Side-chain swaps in a minibinder against a plasmid stabilization system protein

The starting design is a 63-residue minibinder that lays two helices against a plasmid stabilization system protein from Gammaproteobacteria. All structures here are predicted, and every binding outcome is computed from them rather than measured.

Target sequence: MNYEFHPAAEAEFLESVGFYDSRVRGLGAAFIAEFERTIELIAQSPGQRPLECAPDIRRAPMHRFPFSLLYRERRAVIQILAVAHDRRRPQYWLGRV

Starting design: MKSKKEKREELIDKKFKIANILGEKVKAIFKKNGGGVPSKELKEAEAEFDKVEDEIIAEYKKL

Structure prediction before any mutation:
């Protein structure tokens, strides 16, 4: 199953990669790897996780990074709505739907 | 027998579990305070979270 970014989520992803890479050489690559692993887990069972927001938005946490992916399935594509730092205001991404 | 790298990875995992708890605390304060109005309580919880996040990054630097 393929995925796509909302433009704002892509911006968050790239900012986060840059942040980690600027702090520790290679940590941005580790962030990318954990993002990809999280996508693979979502793709295995896109409807398995509880709803974060009705009717179709779900949340998947990233391993060892304080980020979560907010996503929904549309036409057999996983749309990443946010790459959200865990201390951000809940549901700040609602304007993207 | 765990290597130095494996022990450090375990420490990162423990600190990340603490960061998760603190992140939930920050979210709960946002909800109580009506959407993120600044407060001493919110600032203190954010500082606790940020401190643990900095500690995690410092441990990654040692890997």
């Amino acid at each position: 199953m393929n995925y796509e970014f909302h433009p704002a989520a892509e911006a968050e992803f790239l900012e986060s990669v840059g942040f980690y890479d600027s702090r520790v050489r290679g940590l941005g690559a580790a962030f990318i790897a954990e993002f990809e692993r999280t996508i693979e887990l979502i793709a295995q069972s896109p409807g398995q996780r509880p709803l974060e927001c009705a009717p179709d938005i779900r949340r998947a946490p990233m391993h060892r990074f304080p980020f979560s992916l907010l996503y929904r399935e549309r036409r057999a594509v996983i749309q990443i709505l946010a790459v959200a730092h865990d201390r951000r205001r809940p549901q700040y991404w609602l304007g993207r739907v | 027998m765990k290597s130095k790298k494996e022990k450090r990875e375990e420490l990162i995992d423990k600190k990340f579990k603490i960061a998760n708890i603190l992140g939930e605390k920050v979210k709960a304060i946002f909800k109580k305070n009506g959407g993120g109005v600044p407060s001493k309580e919110l600032k203190e919880a954010e500082a606790e979270f940020d401190k643990v996040e900095d500690e995690i990054i410092a441990e990654y630097k040692k890997l």

On the binder's first helix, D13 forms a salt bridge with target R64, and F16 rests against target R64, F65 and P66. Binder V26, K27 and F30 meet an arginine-rich target loop running from D86 to P90. On the second helix, E46 and D50 both pair with target R87, F49 packs beside them, and E53 hydrogen-bonds to target H85. Farther along, binder D54, I57, Y60 and K61 meet the target's stretch from F19 to L27.

Each new design is made by swapping binder residues in the template, meaning the best design so far.

Problem: What follows from three swaps in the second helix, D to S at position 50, E to H at position 53 and Y to V at position 60?

Solution: Predicted binding is far weaker, and the template stays. The old side chains supply a salt bridge to target R87, a hydrogen bond to target H85 and packing on target L27. The new design cannot be placed reliably, and no single swap can be blamed.

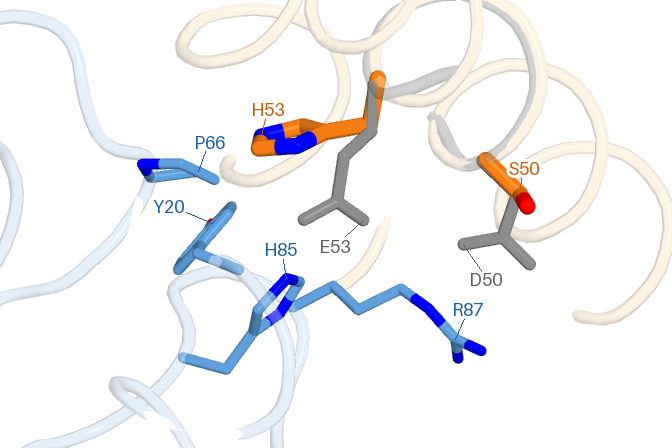
E to H at position 53 and D to S at position 50 are laid onto the template's pose, with old side chains gray, new ones orange, and target Y20, P66, H85 and R87 blue. Each close-up shows one of several predicted models, with close polar atoms joined by dashes; the text follows the consensus of the predictions, so the two can differ.

Problem: How does a design fare with F to I at position 30, P to T at position 38 and E to M at position 53?

Solution: The combination is predicted to be very damaging and is dropped. Binder P38 lies in a loop with no steady hold on the target, so the swaps at interface residues F30 and E53 are likelier causes. Without a trustworthy pose, that remains an inference.

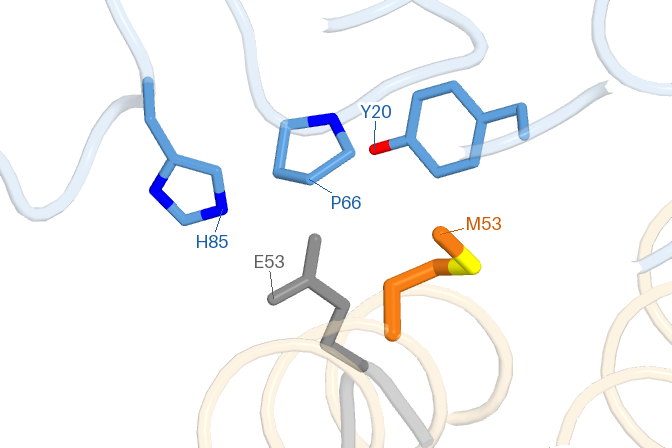
E to M at position 53 is shown with target Y20, P66 and H85.

Problem: What does E to L at position 46, in the second helix, do?

Solution: The modelled interaction gets much stronger, and this design becomes the template. Leucine gives up the salt bridge to target R87 but still packs against it. Binder F30 gains contact with target R88, and binder F49 with target D86. Since binder D50 already pairs with the arginine's charge, a nonpolar neighbor for its hydrocarbon stem may be more useful than another acid.

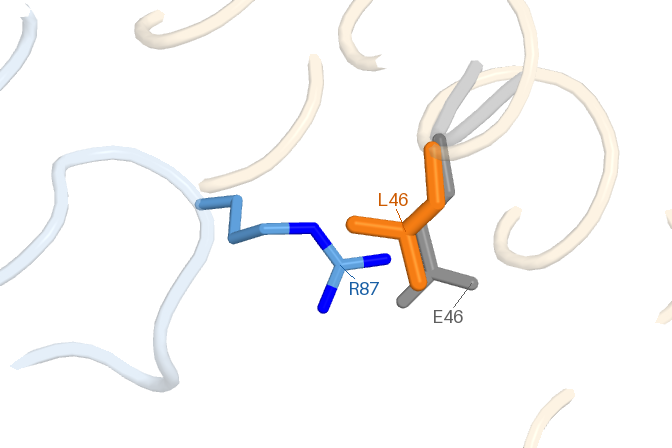
E to L at position 46 is shown beside target R87.

Problem: In the first helix, what comes of K to R at position 27 with F to W at position 30?

Solution: The pair is predicted to improve binding, and both swaps are carried forward. Like the lysine, R27 sits near the positive charge of target R59, but it also packs against that residue and forms a salt bridge with target E52. W30 keeps the packing on target R88, R89 and P90 and adds a hydrogen bond to the backbone of target R87, which a phenylalanine ring cannot donate. Elsewhere, binder E24 pairs with target R59, while binder I57 loses touch with target Y20. Either swap or both could account for the gain.

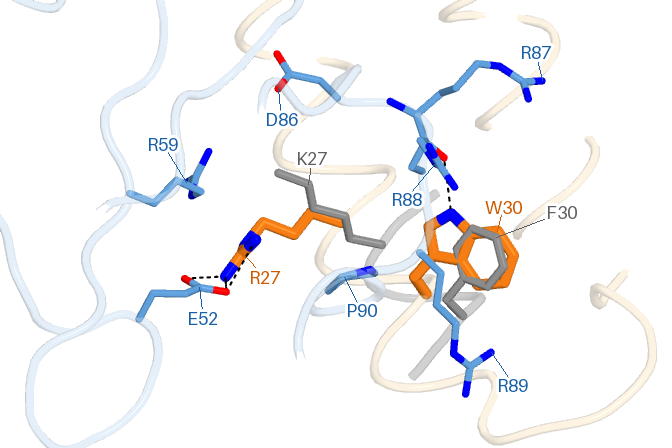
F to W at position 30 and K to R at position 27 appear with target E52, R59 and D86 through P90.

Problem: Does D to E at position 13, early in the first helix, change anything?

Solution: It is predicted to be harmless, with no clear gain, so the template keeps D13. Either acid forms the salt bridge with target R64, suggesting that this pairing can accommodate a little extra length.

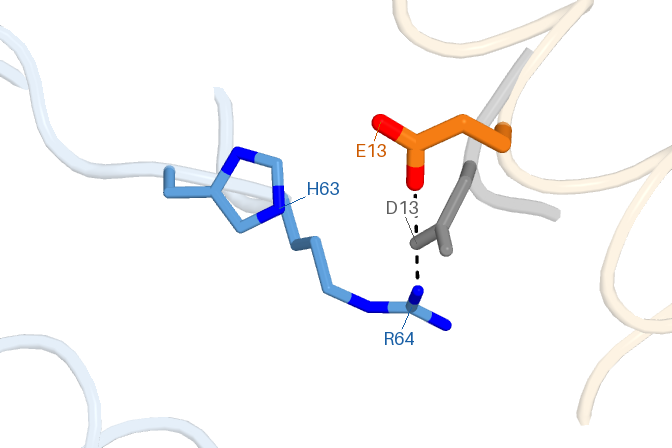
D to E at position 13 is drawn with target H63 and R64.

Problem: What is the effect of W to D at position 30?

Solution: Predicted binding is much weaker, and W30 stays. Aspartate forms a salt bridge with target R89 and still touches target P90, but loses the packing on target R88 and the backbone hydrogen bond. Binder V26, E53 and I57 lose packing too. A complementary charge apparently cannot replace a broad ring on this loop.

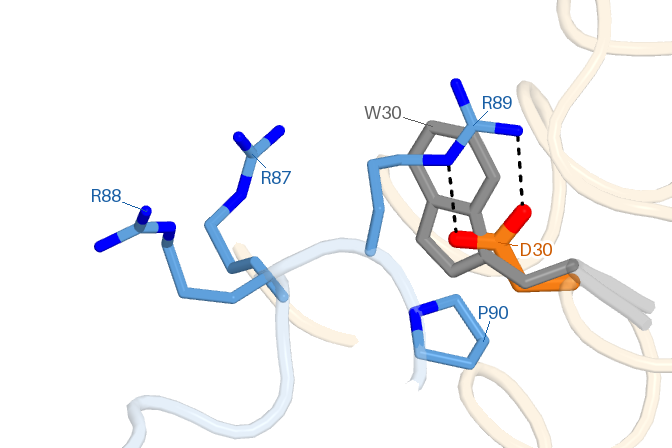
W to D at position 30 is shown against target R87, R88, R89 and P90.

Problem: What about W to Q at position 30 together with Y to L at position 60?

Solution: This design is predicted to impair binding greatly and is set aside. Glutamine preserves the hydrogen bond to the backbone of target R87 but packs only on target P90. L60 touches target V24 and L27. Contacts appear at binder E9 and I12, while others vanish at V26, F49 and E53. The hydrogen bond alone may be too little at position 30, although the second swap clouds that reading.

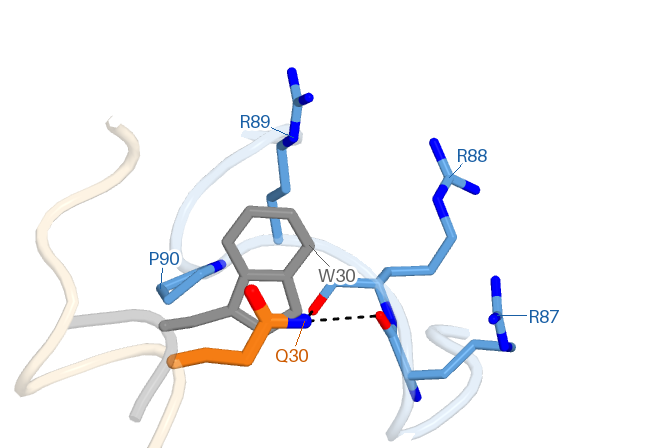
W to Q at position 30 appears with target R87 through P90.

Problem: How do K to V at position 31 and E to L at position 53 turn out?

Solution: Together they are predicted to be very harmful, and neither is kept. In the template, K31 leans on target P90, and E53 hydrogen-bonds to target Y20 and H85. A leucine side chain cannot make those bonds, a plausible cause, but the design yields no dependable pose to inspect.

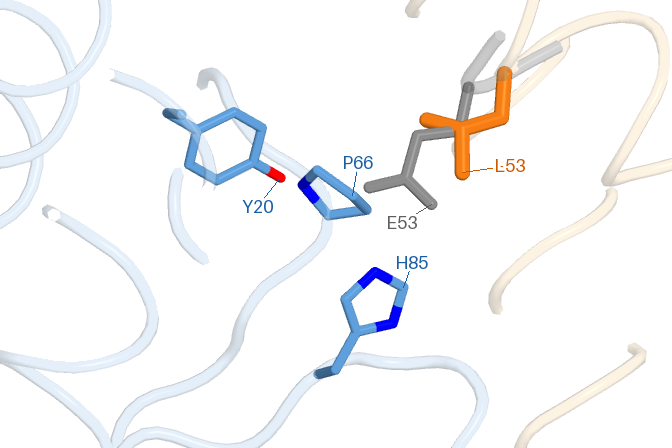
E to L at position 53 is laid onto the template's pose near target Y20, P66 and H85.

Problem: What happens with K to R at position 31, late in the first helix?

Solution: Predicted binding is about the same, and the template is unchanged. Both long, positive side chains rest on target P90, and arginine finds no additional partner in this design.

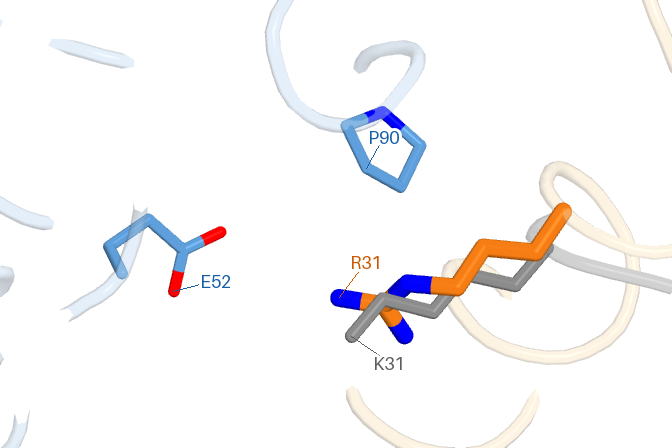
K to R at position 31 is drawn with target E52 and P90.

Problem: How does the design respond to D to T at position 50?

Solution: The modelled interaction gets far weaker, so D50 remains. No convincing placement of the binder emerges. Threonine is neutral and cannot reproduce the salt bridge with target R87, which suggests that this charge pair is an anchor.

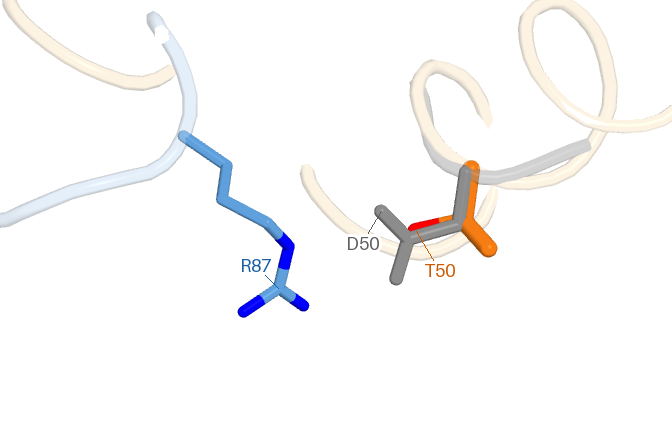
D to T at position 50 is laid onto the template's pose beside target R87.

Problem: What results from R to I at position 27?

Solution: The swap is predicted to be highly damaging and is not adopted. Isoleucine packs on target D86 but gives up the salt bridge to target E52 and the packing on target R59 and P90. Binder K31 takes over the pairing with target E52, evidently without making up the loss. Arginine's reach and charge seem to outweigh any repulsion from target R59.

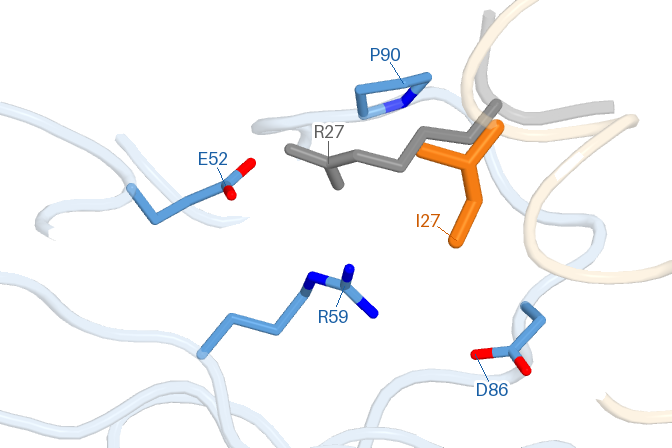
R to I at position 27 is shown among target E52, R59, D86 and P90.

Problem: Where do G to K at position 23 and K to F at position 31, both in the first helix, lead?

Solution: Predicted binding is far weaker, and the template stands. G23 only grazes target D86, so a long lysine might crowd that spot, while phenylalanine removes a flexible, charged side chain beside target P90. The pose is too uncertain for contacts to settle the cause.

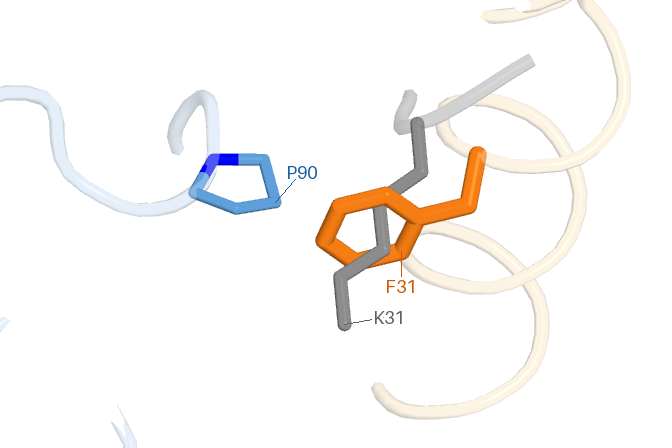
K to F at position 31 is laid onto the template's pose next to target P90.

Problem: What is the outcome of F to E at position 16 plus Y to V at position 60?

Solution: These swaps are predicted to impair binding severely, and both are discarded. They remove the rings that cover target R64, F65 and P66 on one side and target L27 on the other. Lost nonpolar packing is a reasonable guess, though there is no reliable complex and neither swap is isolated.

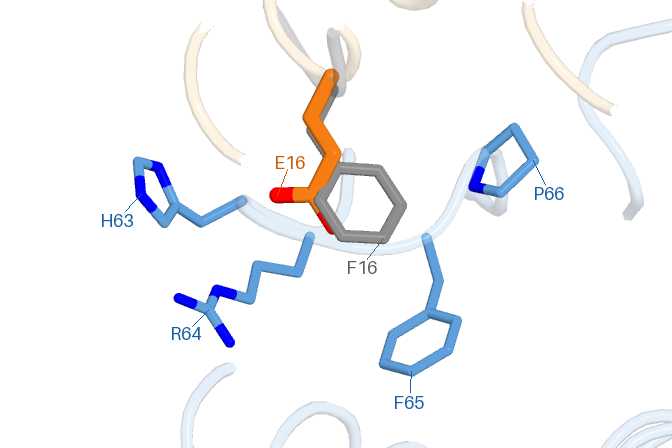
F to E at position 16 is laid onto the template's pose with target H63 through P66.

Problem: How does the template respond to A to I at position 19, N to H at position 20 and K to R at position 31?

Solution: The set is predicted to be advantageous, and all three first-helix swaps enter the template. I19 reaches target P66, where alanine has no lasting contact. N20 only brushes target D86, whereas H20 hydrogen-bonds to the backbone of target M62 and H63. R31 stays on target P90 and now pairs with target E52, and binder Y60 gains contact with target V24. Because the swap at 31 makes little difference alone, the other two probably contribute, separately or in concert with it.

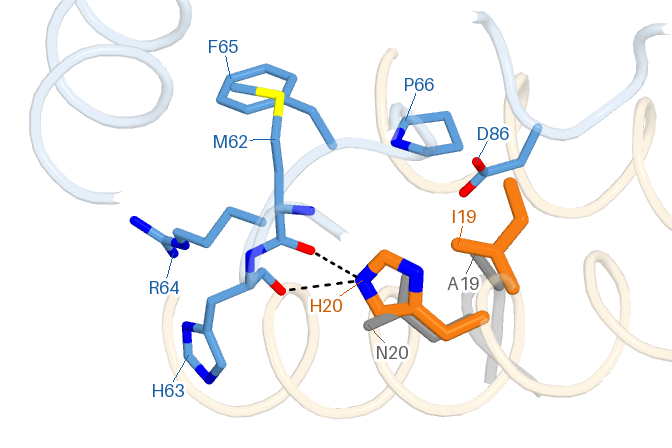
N to H at position 20 and A to I at position 19 appear with target M62 through P66 and D86.

Problem: What does D to Y at position 50 bring?

Solution: The modelled interaction gets much weaker, and the template retains D50. Tyrosine packs on target R87 and hydrogen-bonds to it, but the salt bridge is gone. Binder L46 loses its contact with that arginine, E53 its bond to target Y20, and Y60 its contact with target V24. As with threonine, the missing charge is a likely cause, perhaps compounded here by bulk.

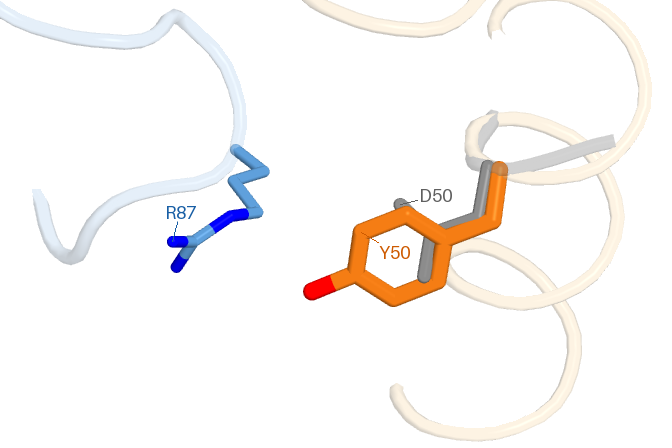
D to Y at position 50 is shown beside target R87.

Problem: How does Y to F at position 60, near the end of the second helix, fare?

Solution: It is predicted to be tolerated, with binding essentially level, so Y60 stays. Phenylalanine keeps the packing on target L27 while losing that on target V24. The hydroxyl appears dispensable in this template.

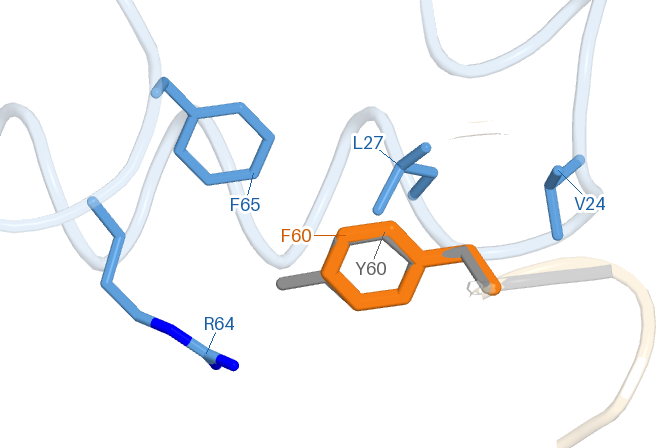
Y to F at position 60 is drawn with target V24, L27, R64 and F65.

The best design overall carries I19, H20, R27, W30, R31 and L46, and its predicted binding is far stronger than the starting design's, with a confidently modelled interface.

Final design: MKSKKEKREELIDKKFKIIHILGEKVRAIWRKNGGGVPSKELKEALAEFDKVEDEIIAEYKKL

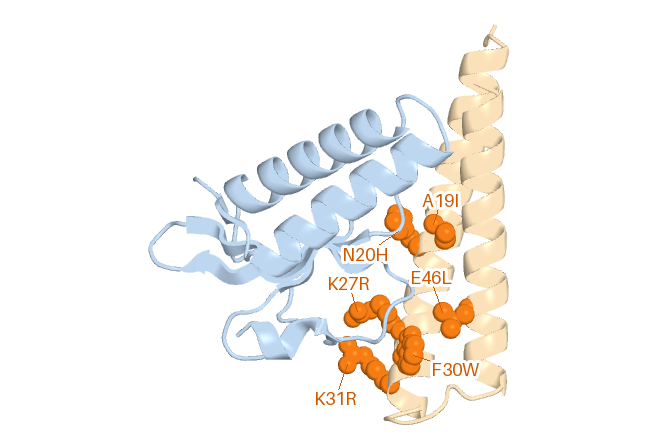
The whole final complex shows the target in pale blue and the binder in pale orange, with side chains that differ from the start as orange spheres.

The predictions favor a binder that surrounds target R87 and covers its loop: an acid at position 50, a nonpolar leucine at 46 and a broad aromatic ring at 30, supported by V26 and F49. They also favor arginine at 27, reaching target E52. Isoleucine at 19, histidine at 20 and arginine at 31 are favored as a group. Glutamate at 53 and phenylalanine at 16 look worth keeping, although that evidence comes only from combined swaps.

Position 13 is predicted to accept either acid, and position 60 either tyrosine or phenylalanine. The clearest swaps to avoid are those that neutralize D50, trade W30 for a small acid or replace R27 with a short nonpolar side chain, even when the replacement makes a new contact of its own.